# Side-chain choices for a nanobody against ParM

The target is the chromosome segregation protein ParM: MNKKNRLSKNQKDALFILALLESKNKTNPVAVTKVRSMVESTRAGVLDPSNFRKGIHMLASRGLIEVGRYKDLSLAMKLTSLGRHDAAKIYRERTGEQLDIKNTEDEQITIFDNKEGLHHDI

The starting nanobody, numbered sequentially rather than by an antibody scheme: QVQLVESGGGLVQAGGSLRLSCGASGTIGNILGAGWYRQASGKQRELVASIVLGIYILYADSVKGRFTISRDNAKNTVYLQMNSLKPEDTAVYYCKALIEIDGRDYHYWGQGTQVTVSS

Predicted complex (target, then binder):
Amino acid sequence: MNKKNRLSKNQKDALFILALLESKNKTNPVAVTKVRSMVESTRAGVLDPSNFRKGIHMLASRGLIEVGRYKDLSLAMKLTSLGRHDAAKIYRERTGEQLDIKNTEDEQITIFDNKEGLHHDI
Amino acid sequence: QVQLVESGGGLVQAGGSLRLSCGASGTIGNILGAGWYRQASGKQRELVASIVLGIYILYADSVKGRFTISRDNAKNTVYLQMNSLKPEDTAVYYCKALIEIDGRDYHYWGQGTQVTVSS
Repeated sequence: MNKKNRLSKNQKDALFILALLESKNKTNPVAVTKVRSMVESTRAGVLDPSNFRKGIHMLASRGLIEVGRYKDLSLAMKLTSLGRHDAAKIYRERTGEQLDIKNTEDEQITIFDNKEGLHHDI
Repeated sequence: QVQLVESGGGLVQAGGSLRLSCGASGTIGNILGAGWYRQASGKQRELVASIVLGIYILYADSVKGRFTISRDNAKNTVYLQMNSLKPEDTAVYYCKALIEIDGRDYHYWGQGTQVTVSS
């Protein structure tokens, strides 16, 4: 039984939120807490922050996302090229739209420059 | 301080329709997500419909095909169109929004509006 390949509901939702942000041209790293809040906006309850972070680190260990920190040490993440393929599949399943997949991006930074708001285009 | 206010609830016969509105008062940042939840007497609050970033919509299975969530960005208002209402839809309906204000994210809840569907 190949349990290592299954994604949890929270992990699928996180990948989907990252794809949704990319569909709106938001490809910069995004705070883990912001993604958790967006997932929570589809739920009656709240998500446990520690369990959510564990799921995020597992996605990173599988190479689906890159995890780093902003200068204030808060966690941030973005899709890798590999993760974008999985996220695009989920995106198409949920929205019926195709997410364009770009070529490999060279991103090997563990400290991201700035937090960005989502003030525009949302 | 942001305040969410639901309106449009009331008493309606089975098979009828209602349109709920959720408006925000005060200075609002970016609405990143919104949803409608309901709580019947003696039950847990459950998701009815949500919309994230204006484009990802999720419905509870029990309301698919009958309810439609929508958002008017110009008015910062979220709607729930409820068609083909059933007695089982009777509940207090709550609006919930995720709003980004000055780079920080906050969840807000409305006070609720009663929907009663008579047979």

All structures here, and all gains or losses in binding, are computed rather than measured.

## CDR3 beside the target's E40

Problem. The binder's H107 lies against target S37, E40 and S41 and hydrogen-bonds to E40. Should H107→F be avoided?

Solution. No, it boosts predicted binding, and this variant becomes the running best. Phenylalanine covers the same residues without the hydrogen bond, which suggests that bond is dispensable.

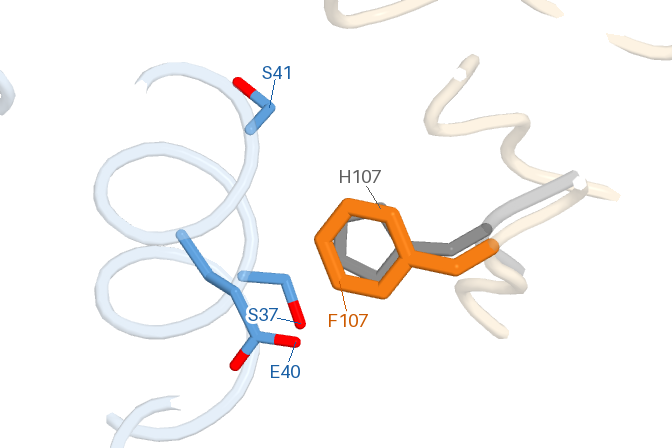
H107→F beside target S37, E40 and S41, with the old side chain gray, the new one orange and target residues blue. Here and below, any dashes link polar atoms that lie close in one sampled model; the description keeps to bonds found in a majority of the models.

## CDR2 on the hydrophobic helix face

Problem. The binder's Y56 rests on target F16, L20 and R94, and its F107 on target S37, E40 and S41. With Y56→S/F107→Y, would the modelled binder hold on more firmly?

Solution. No, less firmly. S56 makes no lasting contact, while Y107 touches target S41 and hydrogen-bonds to E40 and the S37 backbone. Losing the ring at 56 probably outweighs those bonds, though the substitutions are not separated.

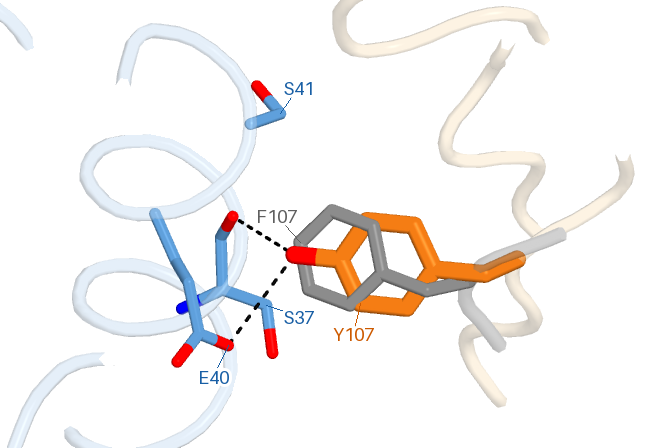
F107→Y beside target S37, E40 and S41.

Problem. The running best still has Y56 against target F16, L20 and R94. Does Y56→I alone do anything to predicted binding?

Solution. Yes, it weakens it greatly, and no reliable bound arrangement emerges. Hydrophobicity alone seems insufficient: a short, branched side chain may not span the patch as a flat ring does.

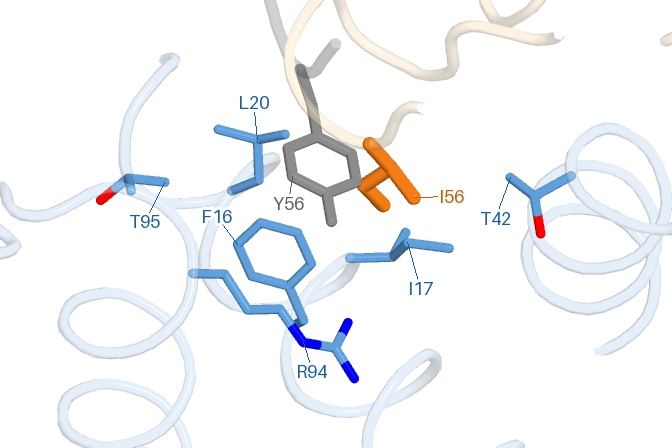
Y56→I with target F16, L20, R94 and their neighbours.

Problem. The binder's L53 nestles among target L20, L21, K24 and M38, while its Y56 meets target F16, L20 and R94. Before L53→Q/Y56→H goes on an order sheet, is it expected to hurt binding?

Solution. Yes, predicted binding suffers badly. Q53 loses target L21, and H56 keeps only target F16. Both substitutions bring more polar groups to a largely hydrophobic surface, so either could be responsible.

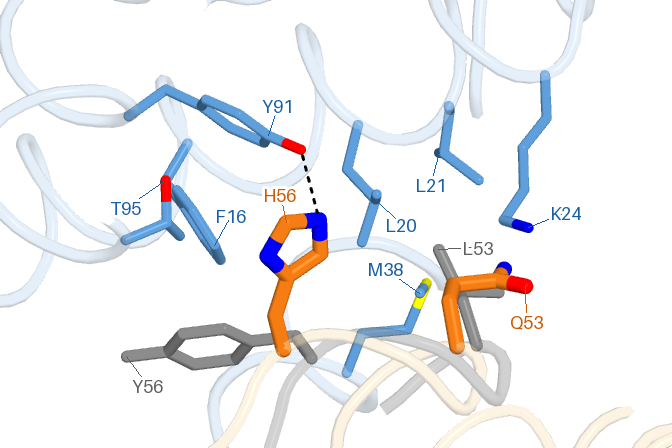
L53→Q/Y56→H near target F16, L20, L21, K24 and M38.

## CDR1 and CDR3 around the target's K34–S41 stretch

Problem. The binder's L98, in CDR3, sits on target S37 and M38. Which way does predicted affinity move with L98→V?

Solution. Downward, so leucine stays. Valine touches target S41 instead, and the binder's D105 picks up target S37. The shorter side chain probably cannot reach the hydrophobic methionine.

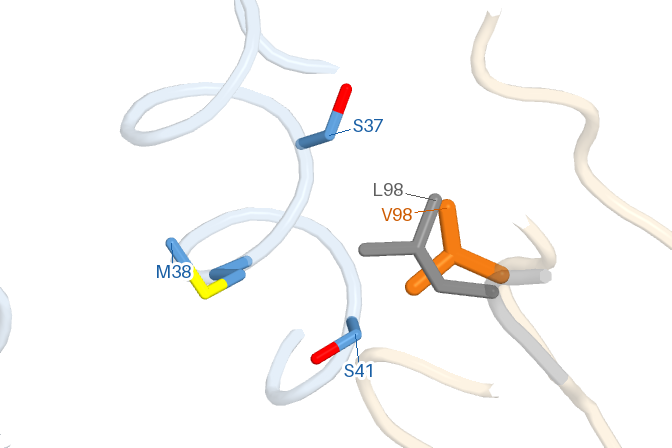
L98→V beside target S37, M38 and S41.

Problem. The binder's G33, in CDR1, grazes target S41, and its G103, in CDR3, has no consistent partner. Should G33→A/G103→R be avoided?

Solution. No, the pair improves computed binding, and both join F107 in the running best. A33 still only grazes target S41 and R103 finds no stable partner, so the contacts neither explain the gain nor assign it.

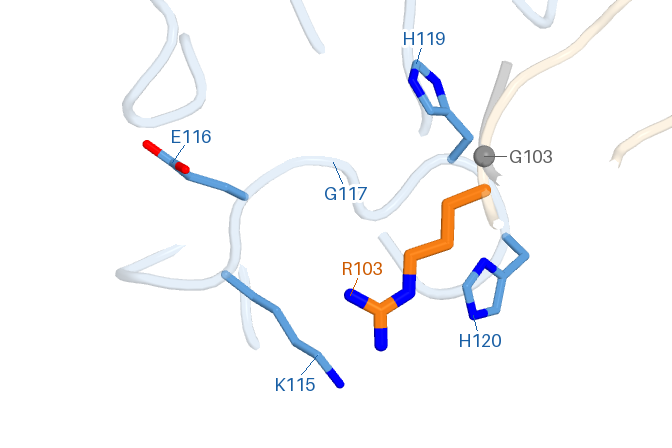
G103→R near target K115, E116, H119 and H120.

Problem. The binder's F107 now leans on target S37 and E40. Would F107→N give a firmer predicted hold?

Solution. No, about as firm as before, and F107 stays. Asparagine makes no lasting contact, while binder L53 and R103 pick up target I122 and E116, respectively. Either these compensate or the ring matters little in this background.

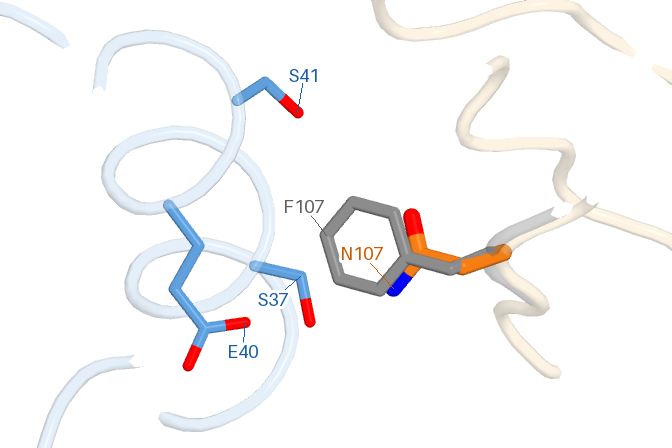
F107→N beside target S37, E40 and S41.

Problem. The binder's R103 has no regular target partner. Does reversing its charge with R103→E do anything at all?

Solution. Not really; it is predicted to be neutral and is not kept. E103 just brushes target K115, and binder L53 loses target K24. Charge at 103 appears unimportant.

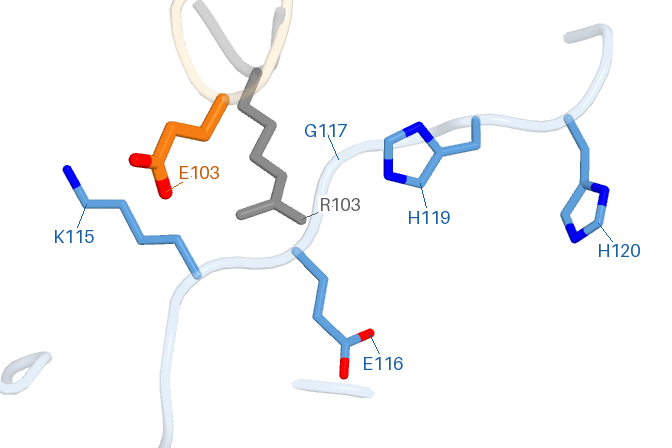
R103→E near target K115, E116, H119 and H120.

Problem. The binder's D105 lies against target K34 and forms a salt bridge with it. Before anyone orders D105→Y, does it hurt predicted binding?

Solution. No, it is essentially neutral, and D105 stays. Tyrosine still lies along target K34, but the salt bridges from binder positions 105 and 100 disappear. Ring packing against the lysine's hydrocarbon stem may offset them.

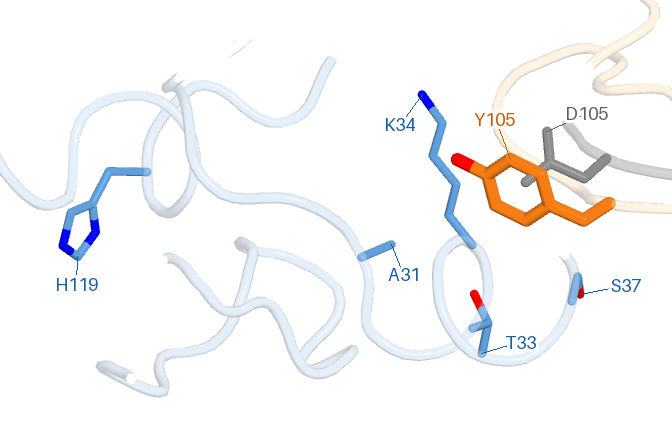
D105→Y near target T33, K34 and S37.

Problem. The binder's R103 lacks a steady partner, and its F107 touches target S37 and E40. Which way does computed affinity move with R103→G/F107→H?

Solution. It stays about level, and the running best stands. G103 remains unengaged, while H107 touches target S37 and regains the hydrogen bond to E40. This variant differs from the start only by A33, which points to alanine as the useful half of the earlier pair, perhaps because it stiffens the backbone.

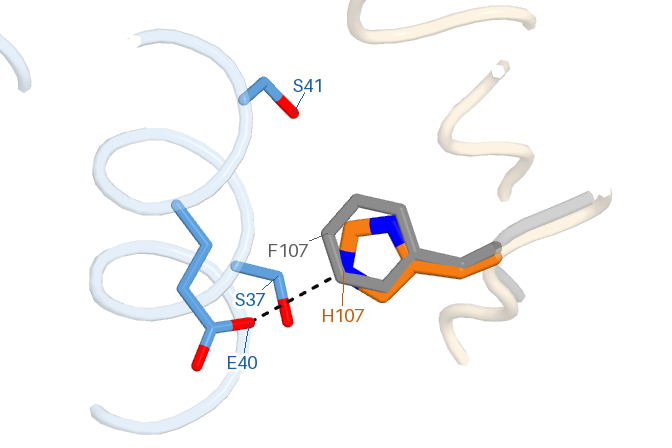
F107→H beside target S37, E40 and S41.

Problem. The binder's A33 makes only glancing contact with target S41. Should A33→R be avoided?

Solution. Yes, predicted binding drops sharply, and the complex cannot be modelled with confidence. There is probably no room for a long, charged side chain so close to the target helix.

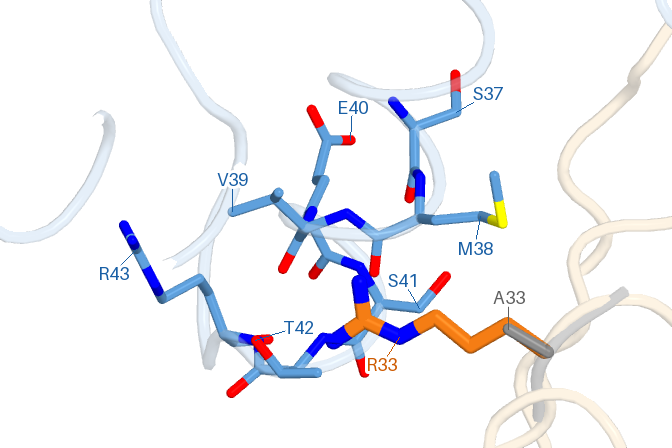
A33→R, laid onto the earlier design's pose, beside target S37 through R43.

## Across the CDR2 and CDR3 surfaces

Problem. The binder's Y56 covers target F16, L20 and R94, and its D105 pairs with target K34. With Y56→M/D105→S, would the modelled hold be firmer?

Solution. No, far less firm. M56 shifts to target D13, F16 and I17, leaving L20 and R94, and S105 loses its partner. The other variants at 56 make the missing tyrosine the likelier cause, though serine may contribute.

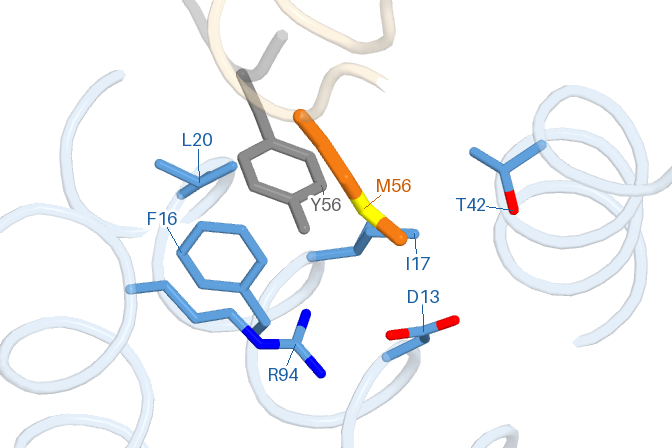
Y56→M near target D13, F16, I17, L20 and R94.

Problem. The binder's S50, in CDR2, skims target S41 and T42, and its E100, in CDR3, forms a salt bridge with target K34. Does S50→E/E100→Q affect binding at all?

Solution. Yes, it greatly weakens predicted binding. E50 hydrogen-bonds to target S41, but Q100 hardly reaches target K34. Binder L47 also loses target T42 and R43, and binder V52 loses target M38. Since the E100 bridge vanishes harmlessly with D105→Y, crowding by glutamate at 50 is a plausible but unproven cause.

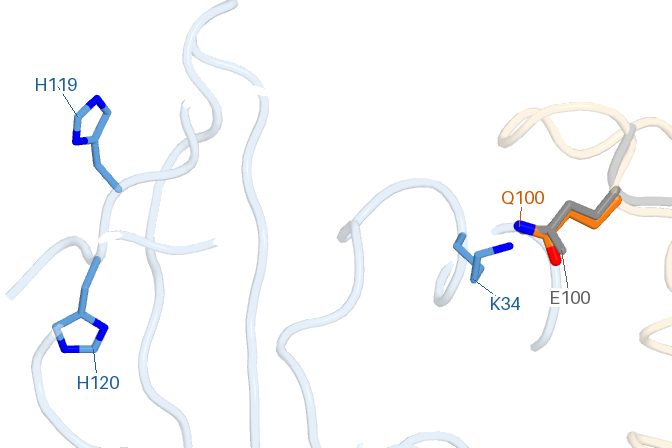
E100→Q near target K34, H119 and H120.

Problem. The binder's R104, in CDR3, makes no persistent target contact. Before R104→Q is ordered, is it expected to harm binding?

Solution. No, the prediction is essentially unchanged, and R104 stays. Glutamine is equally unengaged, probably facing solvent, and binder L53 loses target K24 at no evident cost.

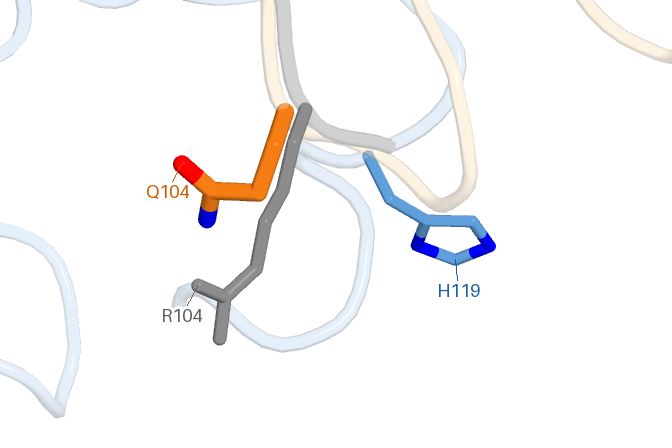
R104→Q near target H119.

Problem. The binder's I55, in CDR2, rests on target L20 and K24. Where does predicted affinity go with I55→F?

Solution. Nowhere much, so I55 stays. Phenylalanine keeps the same partners. Binder Y56 gains target T95, while binder V52 and L53 lose target M38 and K24, respectively. The site seems to accept a larger hydrophobic group without rewarding it.

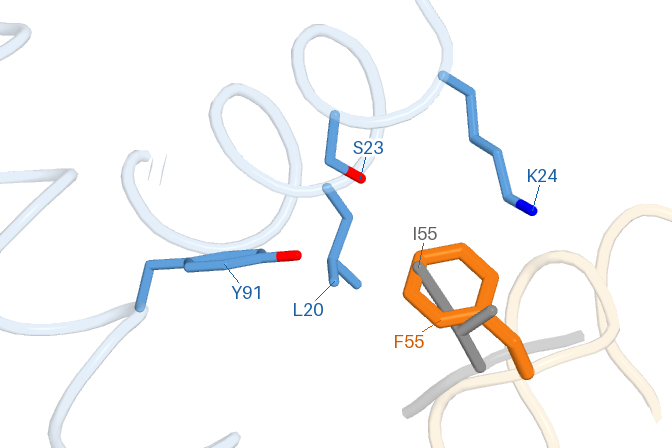
I55→F near target L20, S23, K24 and Y91.

## The whole interface

The best design overall carries G33→A/G103→R/H107→F. Its interface is modelled with confidence, and it is predicted to bind far better than the start.

Its sequence: QVQLVESGGGLVQAGGSLRLSCGASGTIGNILAAGWYRQASGKQRELVASIVLGIYILYADSVKGRFTISRDNAKNTVYLQMNSLKPEDTAVYYCKALIEIDRRDYFYWGQGTQVTVSS

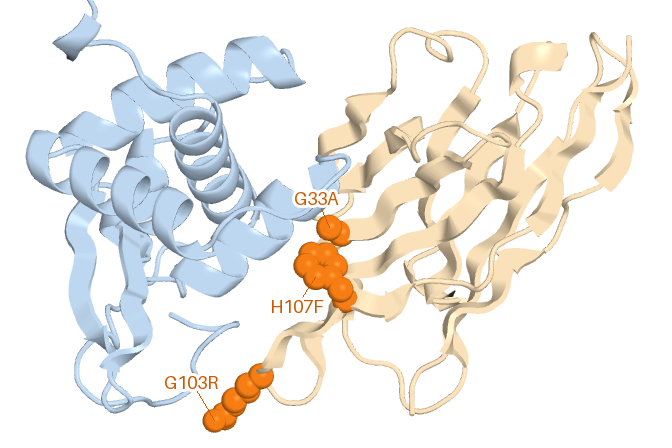
The final complex, with the target pale blue, the binder pale orange and the side chains of G33→A/G103→R/H107→F as orange spheres.

The predictions favor a hydrophobic CDR2, with V52, L53, I55 and Y56 covering the target surface around F16, L20, L21, K24 and M38. Tyrosine at 56 is the clearest preference, since every variant lacking it fares worse. Near target S37–S41, they favor a small alanine at binder position 33 and leucine's reach at 98. The binder's framework residues Y37 and L47, never varied, meet target T42–A44.

The remaining CDR3 positions tried look more forgiving. Binder E100 and D105 pair with target K34, although tyrosine can serve at 105. Phenylalanine at 107 helps initially but appears replaceable once A33 is present, and 103 and 104 tolerate changes of charge. The predictions argue against replacing Y56, shortening L98 or putting a bulky, charged residue at 33. On the weaker evidence of paired substitutions, they also discourage a polar residue at 53 and glutamate at 50.